Nanobody design against an Rha family transcriptional regulator

Target, an Rha family transcriptional regulator from Flavobacteriaceae: MATMDITLINDCITSRDLAEFTRKRHSDVLRDIREMEKSWKNYTKRSFSLSDYNDRTGRKQPMYKLEKREILFILSKYDDELRAMIIIRLDHLEQKEKERVRIMEIELSYVDNRSDIEERHPKRKW

Starting nanobody, numbered sequentially along the chain: QVQLQESGGGLVQAGGSLRLSCTVSGRTGDVFALGWFRQAAGKGREFVAAMIWRTGSTYHTDSVKGRFTISKDSAKNTMYLQMNSLKPEDTAVYYCAHVDEVNDLYPEENYDNWGQGTQVTVSS

The two are predicted to dock like this:
């Protein structure tokens, strides 16, 4: 399964686009999106947008219209590499934040021991 | 459990109007569809119209397009089918149907819950 390049995602993608990308039947994608919406709505308090399209016989049919974060949420079910990338990136961001906090603690301790240094040589500040 | 209660059927002369009602109970959330199907004597059940509850988007079979209008009253959990310019071929038992998912709304087999039906008879 090809990894989707998130930098190429515009404002919205339809559930029909997702079906083509994942090589799944649109009806299966619709069912998956409906089930996943339960968790999404509970956490974000937002529902997925619904829309429609005309099928090959000209009949109006329902579909979802999804924004970038919703696309990533749904695609992470089908794409193990995307899911792993998201997890690894979250871990990297967490480690960077821990290091940033640690550096700020060291700077605060240093400023306390050298009370006049803050005014002459400003460093990373809050 | 989802429950459906239909009303509004009856006898009307050709060219007349009727409004059917379908009240939904026993559900949470707004991602579902309600449909109207009809079954003439000796025939299979056929799709008439449907709507997606959350958006109010509507779907109609070609033979009723322009004559029938599907609508809702969210406060009463009720869907309506306004039938105008009725013809004798509209004579049938009309059924309300419910399904929890956004999917192809035209096949009757995609609907999980059904009402008992209400008879509509259009005289010549």
């Amino acid at each position: 399964m090809a990894t989707m390049d998130i930098t190429l995602i515009n404002d919205c993608i339809t559930s029909r686009d997702l079906a083509e990308f994942t090589r799944k039947r649109h009806s299966d994608v619709l069912r998956d999106i409906r089930e996943m919406e339960k968790s999404w709505k509970n956490y974000t308090k937002r529902s997925f947008s619904l829309s429609d399209y005309n099928d090959r016989t000209g009949r109006k049919q329902p579909m979802y219209k999804l924004e970038k974060r919703e696309i990533l949420f749904i695609l992470s079910k089908y794409d193990d590499e995307l899911r792993a990338m998201i997890i690894i990136r979250l871990d990297h961001l967490e480690q960077k934040e821990k290091e940033r906090v640690r550096i700020m603690e060291i700077e605060l301790s240093y400023v306390d021991n050298r009370s006049d240094i803050e005014e002459r040589h400003p460093k990373r500040k809050w | 459990q989802v429950q459906l209660q239909e009303s509004g059927g009856g006898l009307v002369q050709a060219g007349g109007s009727l409004r059917l009602s379908c009240t939904v109970s026993g559900r949470t959330g707004d991602v579902f569809a309600l449909g109207w199907f009809r079954q003439a004597a000796g025939k299979g059940r056929e799709f008439v119209a449907a709507m997606i509850w959350r958006t109010g988007s509507t779907y109609h079979t070609d033979s009723v397009k322009g004559r029938f209008t599907i609508s809702k009253d969210s406060a009463k959990n009720t869907m309506y089918l306004q039938m105008n310019s009725l013809k004798p071929e509209d004579t049938a038992v009309y059924y309300c149907a419910h399904v929890d998912e956004v999917n192809d709304l035209y096949p009757e087999e995609n609907y999980d819950n059904w009402g008992q039906g209400t008879q509509v008879t259009v005289s010549s």

All structures and binding outcomes here are computed estimates, and none has been measured.

Problem: With the starting nanobody as the baseline, would Y106Q in CDR3 be predicted to mature affinity?

Solution: No, predicted affinity erodes. Binder Tyr106 lies against target Arg59, Lys60 and Gln61 and hydrogen-bonds to the Lys60 backbone. The glutamine variant cannot be placed reliably, but this lone swap suggests that the broad aromatic side chain matters.

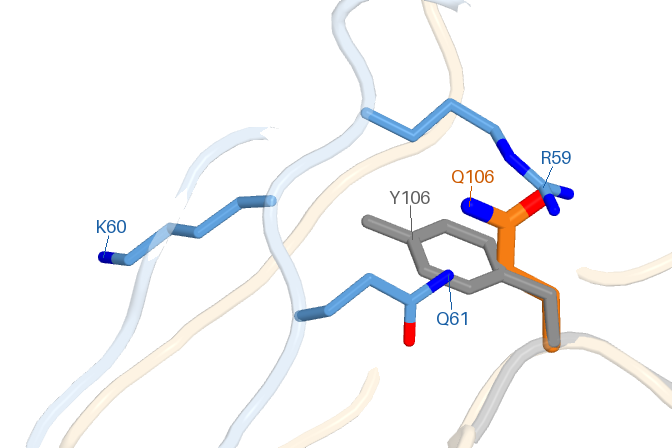
Y106Q overlaid on the baseline pose, with the old side chain gray, the new one orange and target Arg59, Lys60 and Gln61 blue. Here and below, any dashes link polar atoms that lie close in one sampled model; only those that persist from model to model count as bonds in the text.

Problem: Is the Y59D, D100Y, D104N variant predicted to be the better binder?

Solution: No, it is predicted worse. Binder Tyr59 in CDR2 covers target Lys60, Gln61 and Pro62. In CDR3, the Asp100 backbone hydrogen-bonds to target Arg34, and Asp104 to target Gln61. No dependable pose emerges, and any of the swaps could be responsible.

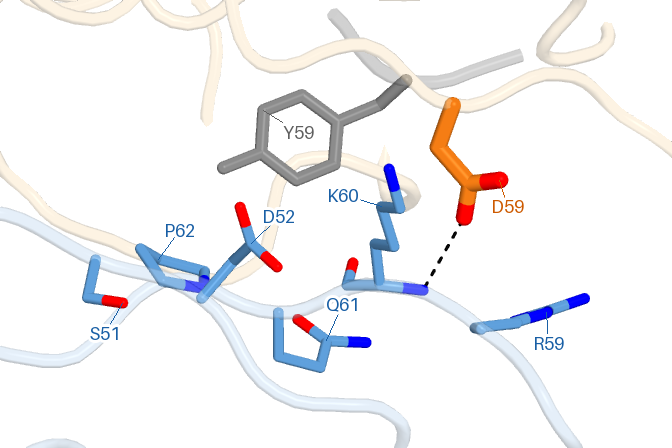
Y59D near target Asp52, Lys60, Gln61 and Pro62.

Problem: Is Y59M with L105D an expected upgrade?

Solution: No, a predicted downgrade, with an uncertain pose. Binder Tyr59 and CDR3's Leu105 both rest on target Pro62, whose nonpolar ring probably suits a charged aspartate poorly.

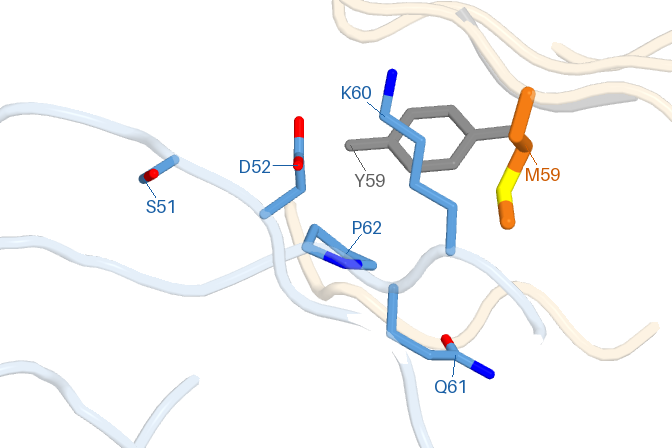
Y59M overlaid on the baseline pose, near target Lys60, Gln61 and Pro62.

Problem: Characterise the predicted outcome of V102F with N103G, both in CDR3.

Solution: Predicted binding is about unchanged, so the baseline stays. Binder Val102 sits against target Leu50, Pro62 and Tyr64, while Asn103 only grazes target Ser27, Leu30 and Pro62. Phenylalanine keeps position 102 hydrophobic, which may explain the tolerance, though its placement is unresolved.

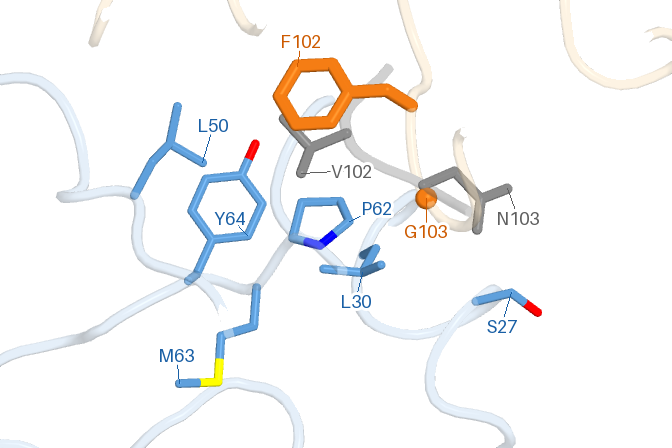
V102F and N103G overlaid on the baseline pose, near target Leu30, Leu50, Pro62 and Tyr64.

Problem: With Y59M and N103L, is the nanobody predicted to hold on as well as before?

Solution: No, it is expected to hold on less well, and no clear pose forms. Binder Asn103 has little contact to lose, so suspicion falls on removing the Tyr59 ring, although the new leucine could also interfere.

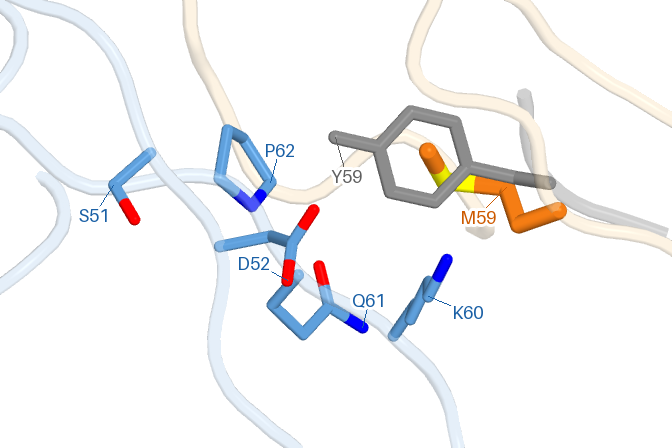
Y59M near target Asp52, Lys60, Gln61 and Pro62.

Problem: Are T55S, Y59H and D104Y together good or bad news for predicted binding?

Solution: Bad news, by prediction. Binder Thr55 in CDR2 touches target Leu50, and Tyr59 and Asp104 both meet target Gln61. Histidine's smaller, more polar ring may not replace tyrosine, but without a trustworthy pose the cause stays open.

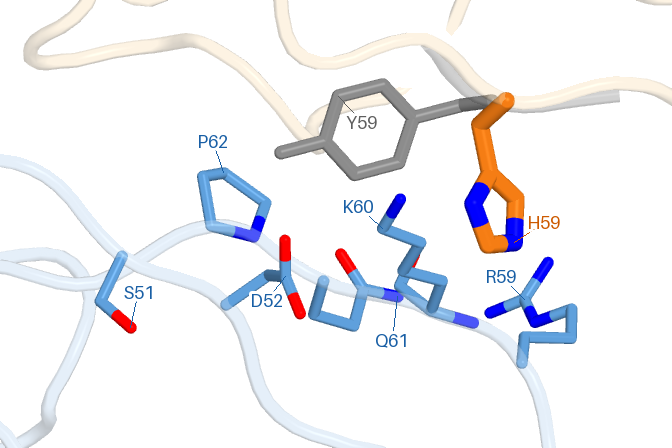
Y59H overlaid on the baseline pose, near target Lys60, Gln61 and Pro62.

Problem: Would T55S, V102I and N103G be predicted to mature affinity?

Solution: Yes, predicted affinity matures, and this becomes the baseline. Binder Ser55 keeps the contact with target Leu50. Ile102 rests on target Pro62, without valine's contacts to Leu50 and Tyr64, and Gly103 skims target Leu30, Gln61 and Pro62. These contacts do not explain the gain. Glycine may help the loop settle, but no swap is isolated.

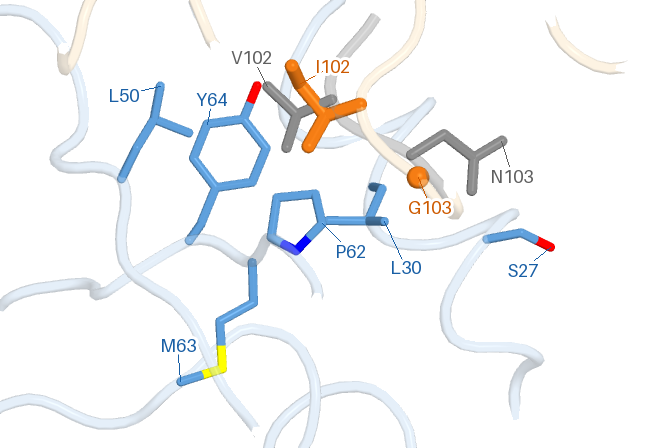
V102I and N103G near target Leu30, Leu50, Pro62 and Tyr64.

Problem: Is the V31N, I102V, G103N variant predicted to be the better binder?

Solution: No, it is predicted far worse, with no reliable pose. Two swaps undo the CDR3 changes just adopted. The other makes position 31 polar, where binder Val31 in CDR1 leans on target Arg34. Either change could account for the drop.

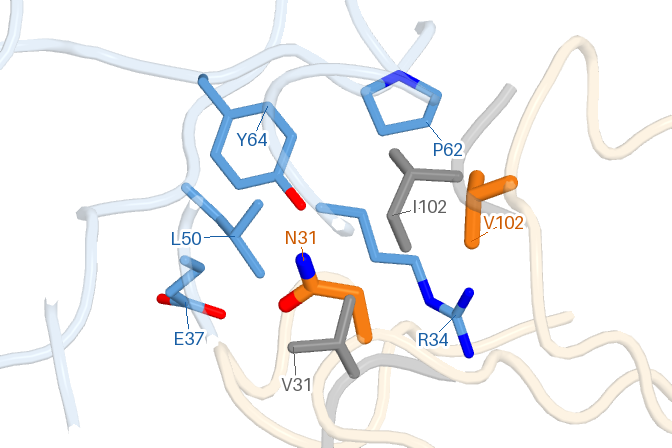
I102V and V31N overlaid on the baseline pose, near target Arg34, Leu50, Pro62 and Tyr64.

Problem: Is the combination S55A, Y59S and D104G an expected upgrade?

Solution: No, a large predicted downgrade. In this baseline, binder Tyr59 also hydrogen-bonds to target Asp52, while Asp104 bonds to target Gln61 and Ser55 touches target Leu50. The pose is uncertain, but serine probably lacks tyrosine's reach, and glycine has no side chain to offer.

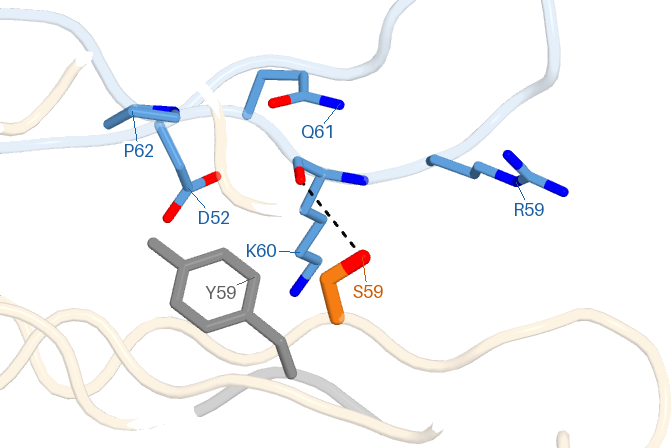
Y59S near target Asp52, Lys60, Gln61 and Pro62.

Problem: Characterise the predicted outcome of Y59L with I102A.

Solution: Predicted binding is greatly impaired, and the pose is unresolved. Both binder positions cover target Pro62. Leucine lacks tyrosine's ring and hydroxyl, and alanine is much smaller than isoleucine, so hydrophobic character alone seems insufficient.

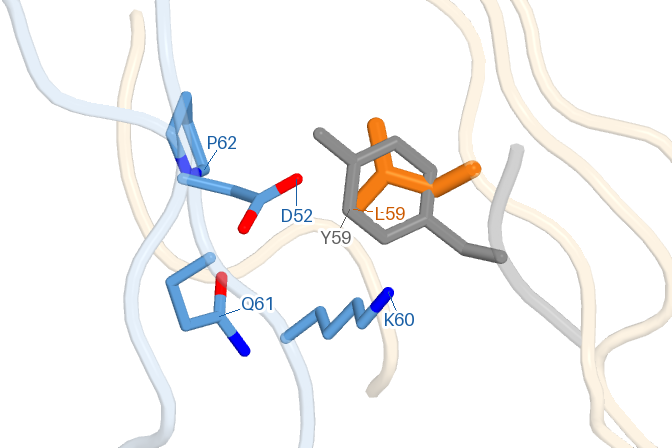
Y59L near target Asp52, Lys60, Gln61 and Pro62.

Problem: With V31N, S55T and L105G, is the nanobody predicted to hold on as well as before?

Solution: No, it is expected to hold on far less well. These binder positions touch target Arg34, Leu50 and Pro62, respectively. Glycine removes nonpolar cover from the proline, a plausible cost, though no firm pose confirms it and V31N also appears in an earlier large loss.

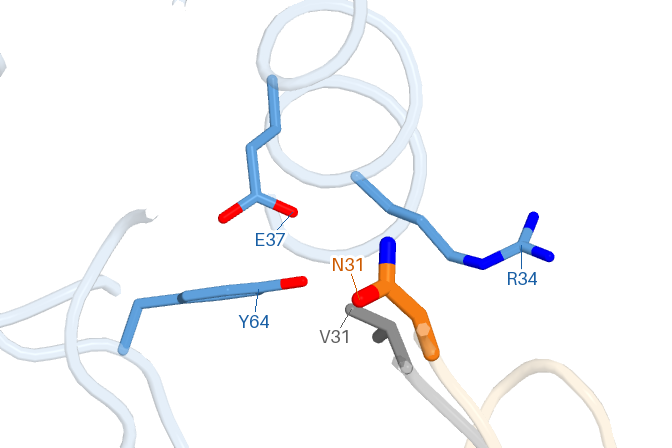
V31N overlaid on the baseline pose, near target Arg34, Glu37 and Tyr64.

Problem: Is L105Y good or bad news for predicted binding?

Solution: Good news, by prediction, and it joins the baseline. Binder Tyr105 only brushes target Pro62, where leucine sat snugly. Binder Ile102 gains contact with target Leu50 as Arg54 loses it, and Tyr106 stops resting on target Lys60 and Gln61. The swap alone earns the credit, but these mixed changes do not show why.

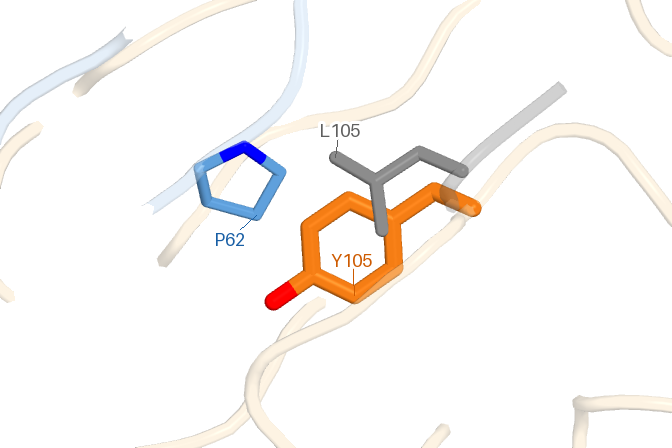
L105Y near target Pro62.

Problem: Would S55G with I102D be predicted to mature affinity?

Solution: No, predicted affinity erodes sharply, with no credible pose. Binder Ile102 now nestles against target Leu50, Pro62 and Tyr64, a largely nonpolar patch where burying a charge is probably costly. Glycine may also weaken the contact that Ser55 makes with target Leu50.

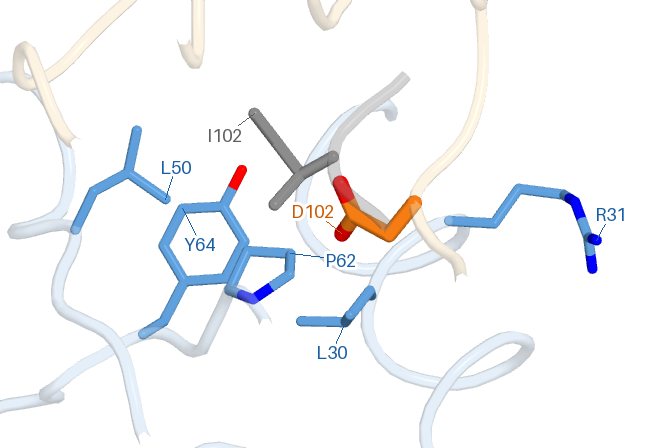
I102D near target Leu30, Leu50, Pro62 and Tyr64.

Problem: Is the T58Q, D104N variant predicted to be the better binder?

Solution: Yes, it is predicted better, and both swaps enter the baseline. Binder Gln58 in CDR2 keeps the backbone hydrogen bond to target Lys60, which needs no particular side chain. Asn104 bonds to and rests on target Gln61 as aspartate did, so charge seems unnecessary there. Binder Tyr106 regains target Gln61, while Ser57 loses a hydrogen bond to target Asp52. The source of the gain is unclear.

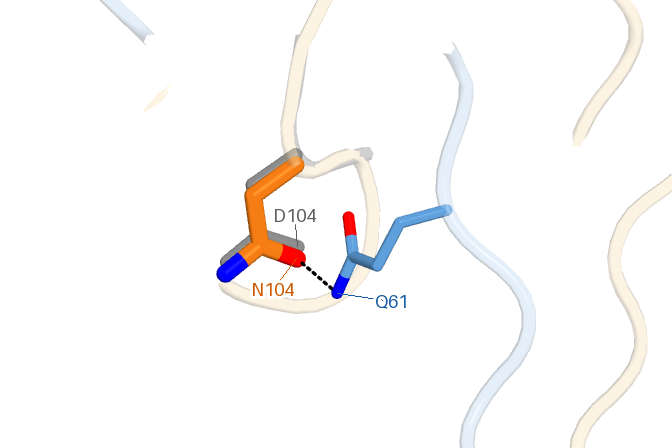
D104N near target Gln61.

Problem: Is S55D with Y59N an expected upgrade?

Solution: No, a large predicted downgrade, without a convincing pose. Aspartate brings charge to a binder position facing target Leu50. Asparagine can hydrogen-bond, but is probably too small to reach target Asp52 while covering Lys60 through Pro62 as Tyr59 does.

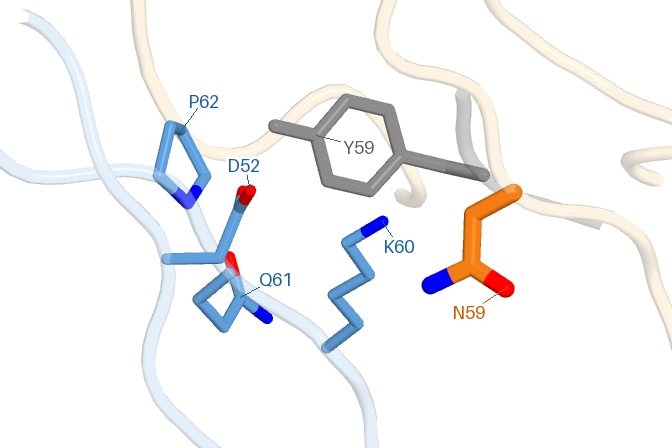
Y59N overlaid on the baseline pose, near target Asp52, Lys60, Gln61 and Pro62.

Problem: Characterise the predicted outcome of V31T, D100E and Y106I.

Solution: Predicted binding is greatly impaired, and the pose is doubtful. Binder Val31 and Asp100 both engage target Arg34, Asp100 with a salt bridge that a longer glutamate might misalign. Isoleucine removes the Tyr106 ring from target Arg59 through Gln61, echoing the loss with Y106Q.

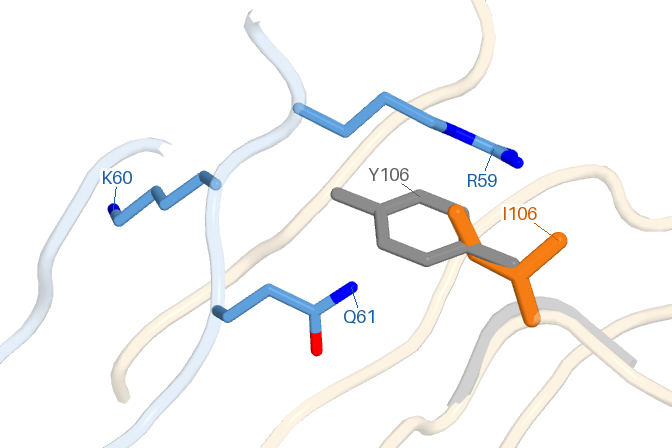
Y106I overlaid on the baseline pose, near target Arg59, Lys60 and Gln61.

Problem: With S55M, Y59T and Y106L, is the nanobody predicted to hold on as well as before?

Solution: No, it is expected to hold on far less well. Both binder tyrosines along target Lys60 and Gln61 disappear, and a longer side chain replaces Ser55 beside target Leu50. Lost aromatic packing is a likely cause, though the variant cannot be confidently placed.

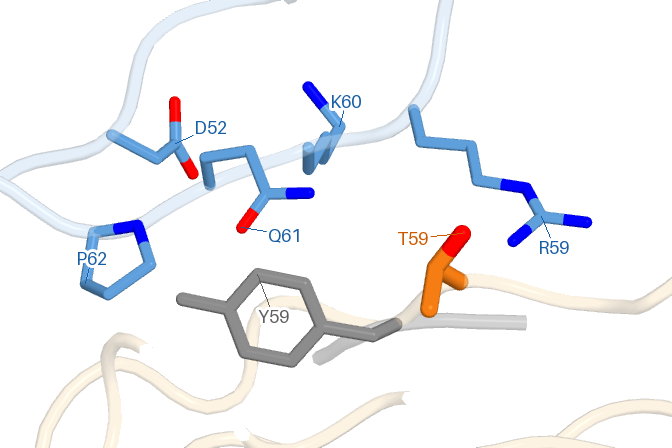
Y59T near target Asp52, Lys60, Gln61 and Pro62.

Problem: Is V31I with V99T good or bad news for predicted binding?

Solution: Good news, by prediction, and both swaps are kept. Binder Ile31 gives up valine's packing and backbone hydrogen bond with target Arg34, and position 99 in CDR3 has no lasting target contact before or after. Binder Phe32 now meets target Arg34, and Ile52 meets target Leu50. Binder Arg27 moves away from the like-charged target Arg34, while Arg54 trades closeness to target Lys41 for Arg34 and loses a hydrogen bond to target Ser47. The benefit is probably indirect.

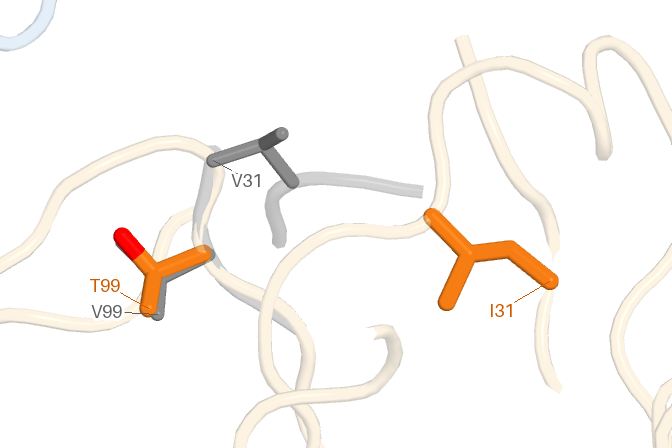
V31I and V99T with the old binder overlaid on the new pose, and no target residue close enough to draw.

The best design carries V31I, T55S, T58Q, V99T, V102I, N103G, D104N and L105Y. It is predicted to bind far better than the start, with a moderately confident interface.

Final sequence: QVQLQESGGGLVQAGGSLRLSCTVSGRTGDIFALGWFRQAAGKGREFVAAMIWRSGSQYHTDSVKGRFTISKDSAKNTMYLQMNSLKPEDTAVYYCAHTDEIGNYYPEENYDNWGQGTQVTVSS

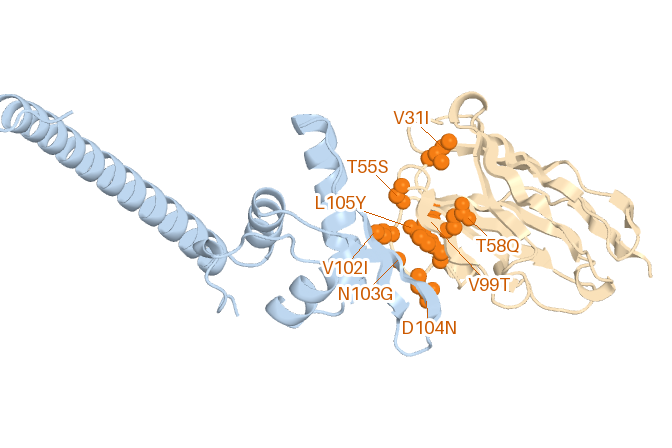
The final complex, with the target pale blue, the binder pale orange and side chains that differ from the start as orange spheres.

The predictions favor aromatic cover for the target strand from Arg59 to Pro62, supplied by binder Tyr59 and Tyr106, which also hydrogen-bond to target Asp52 and the Lys60 backbone, respectively. Every variant replacing either fares worse, although only Y106Q is tested alone. They also favor a sizeable hydrophobic residue at binder 102, where isoleucine ends up against target Leu30, Arg34, Pro62 and Tyr64, and tyrosine over leucine at 105.

Around this core, the favored design pairs binder Asp100 with target Arg34 and Lys38, and binder Arg54 with target Glu37. It sets Phe32 against target Arg34, a hydrogen-bonding Asn104 against target Gln61, and Ile52 and a small Ser55 against target Leu50, with glycine at 103. On the evidence of combined swaps, the predictions discourage aspartate facing target Leu50 or Pro62, and very small side chains at binder 102 or 105.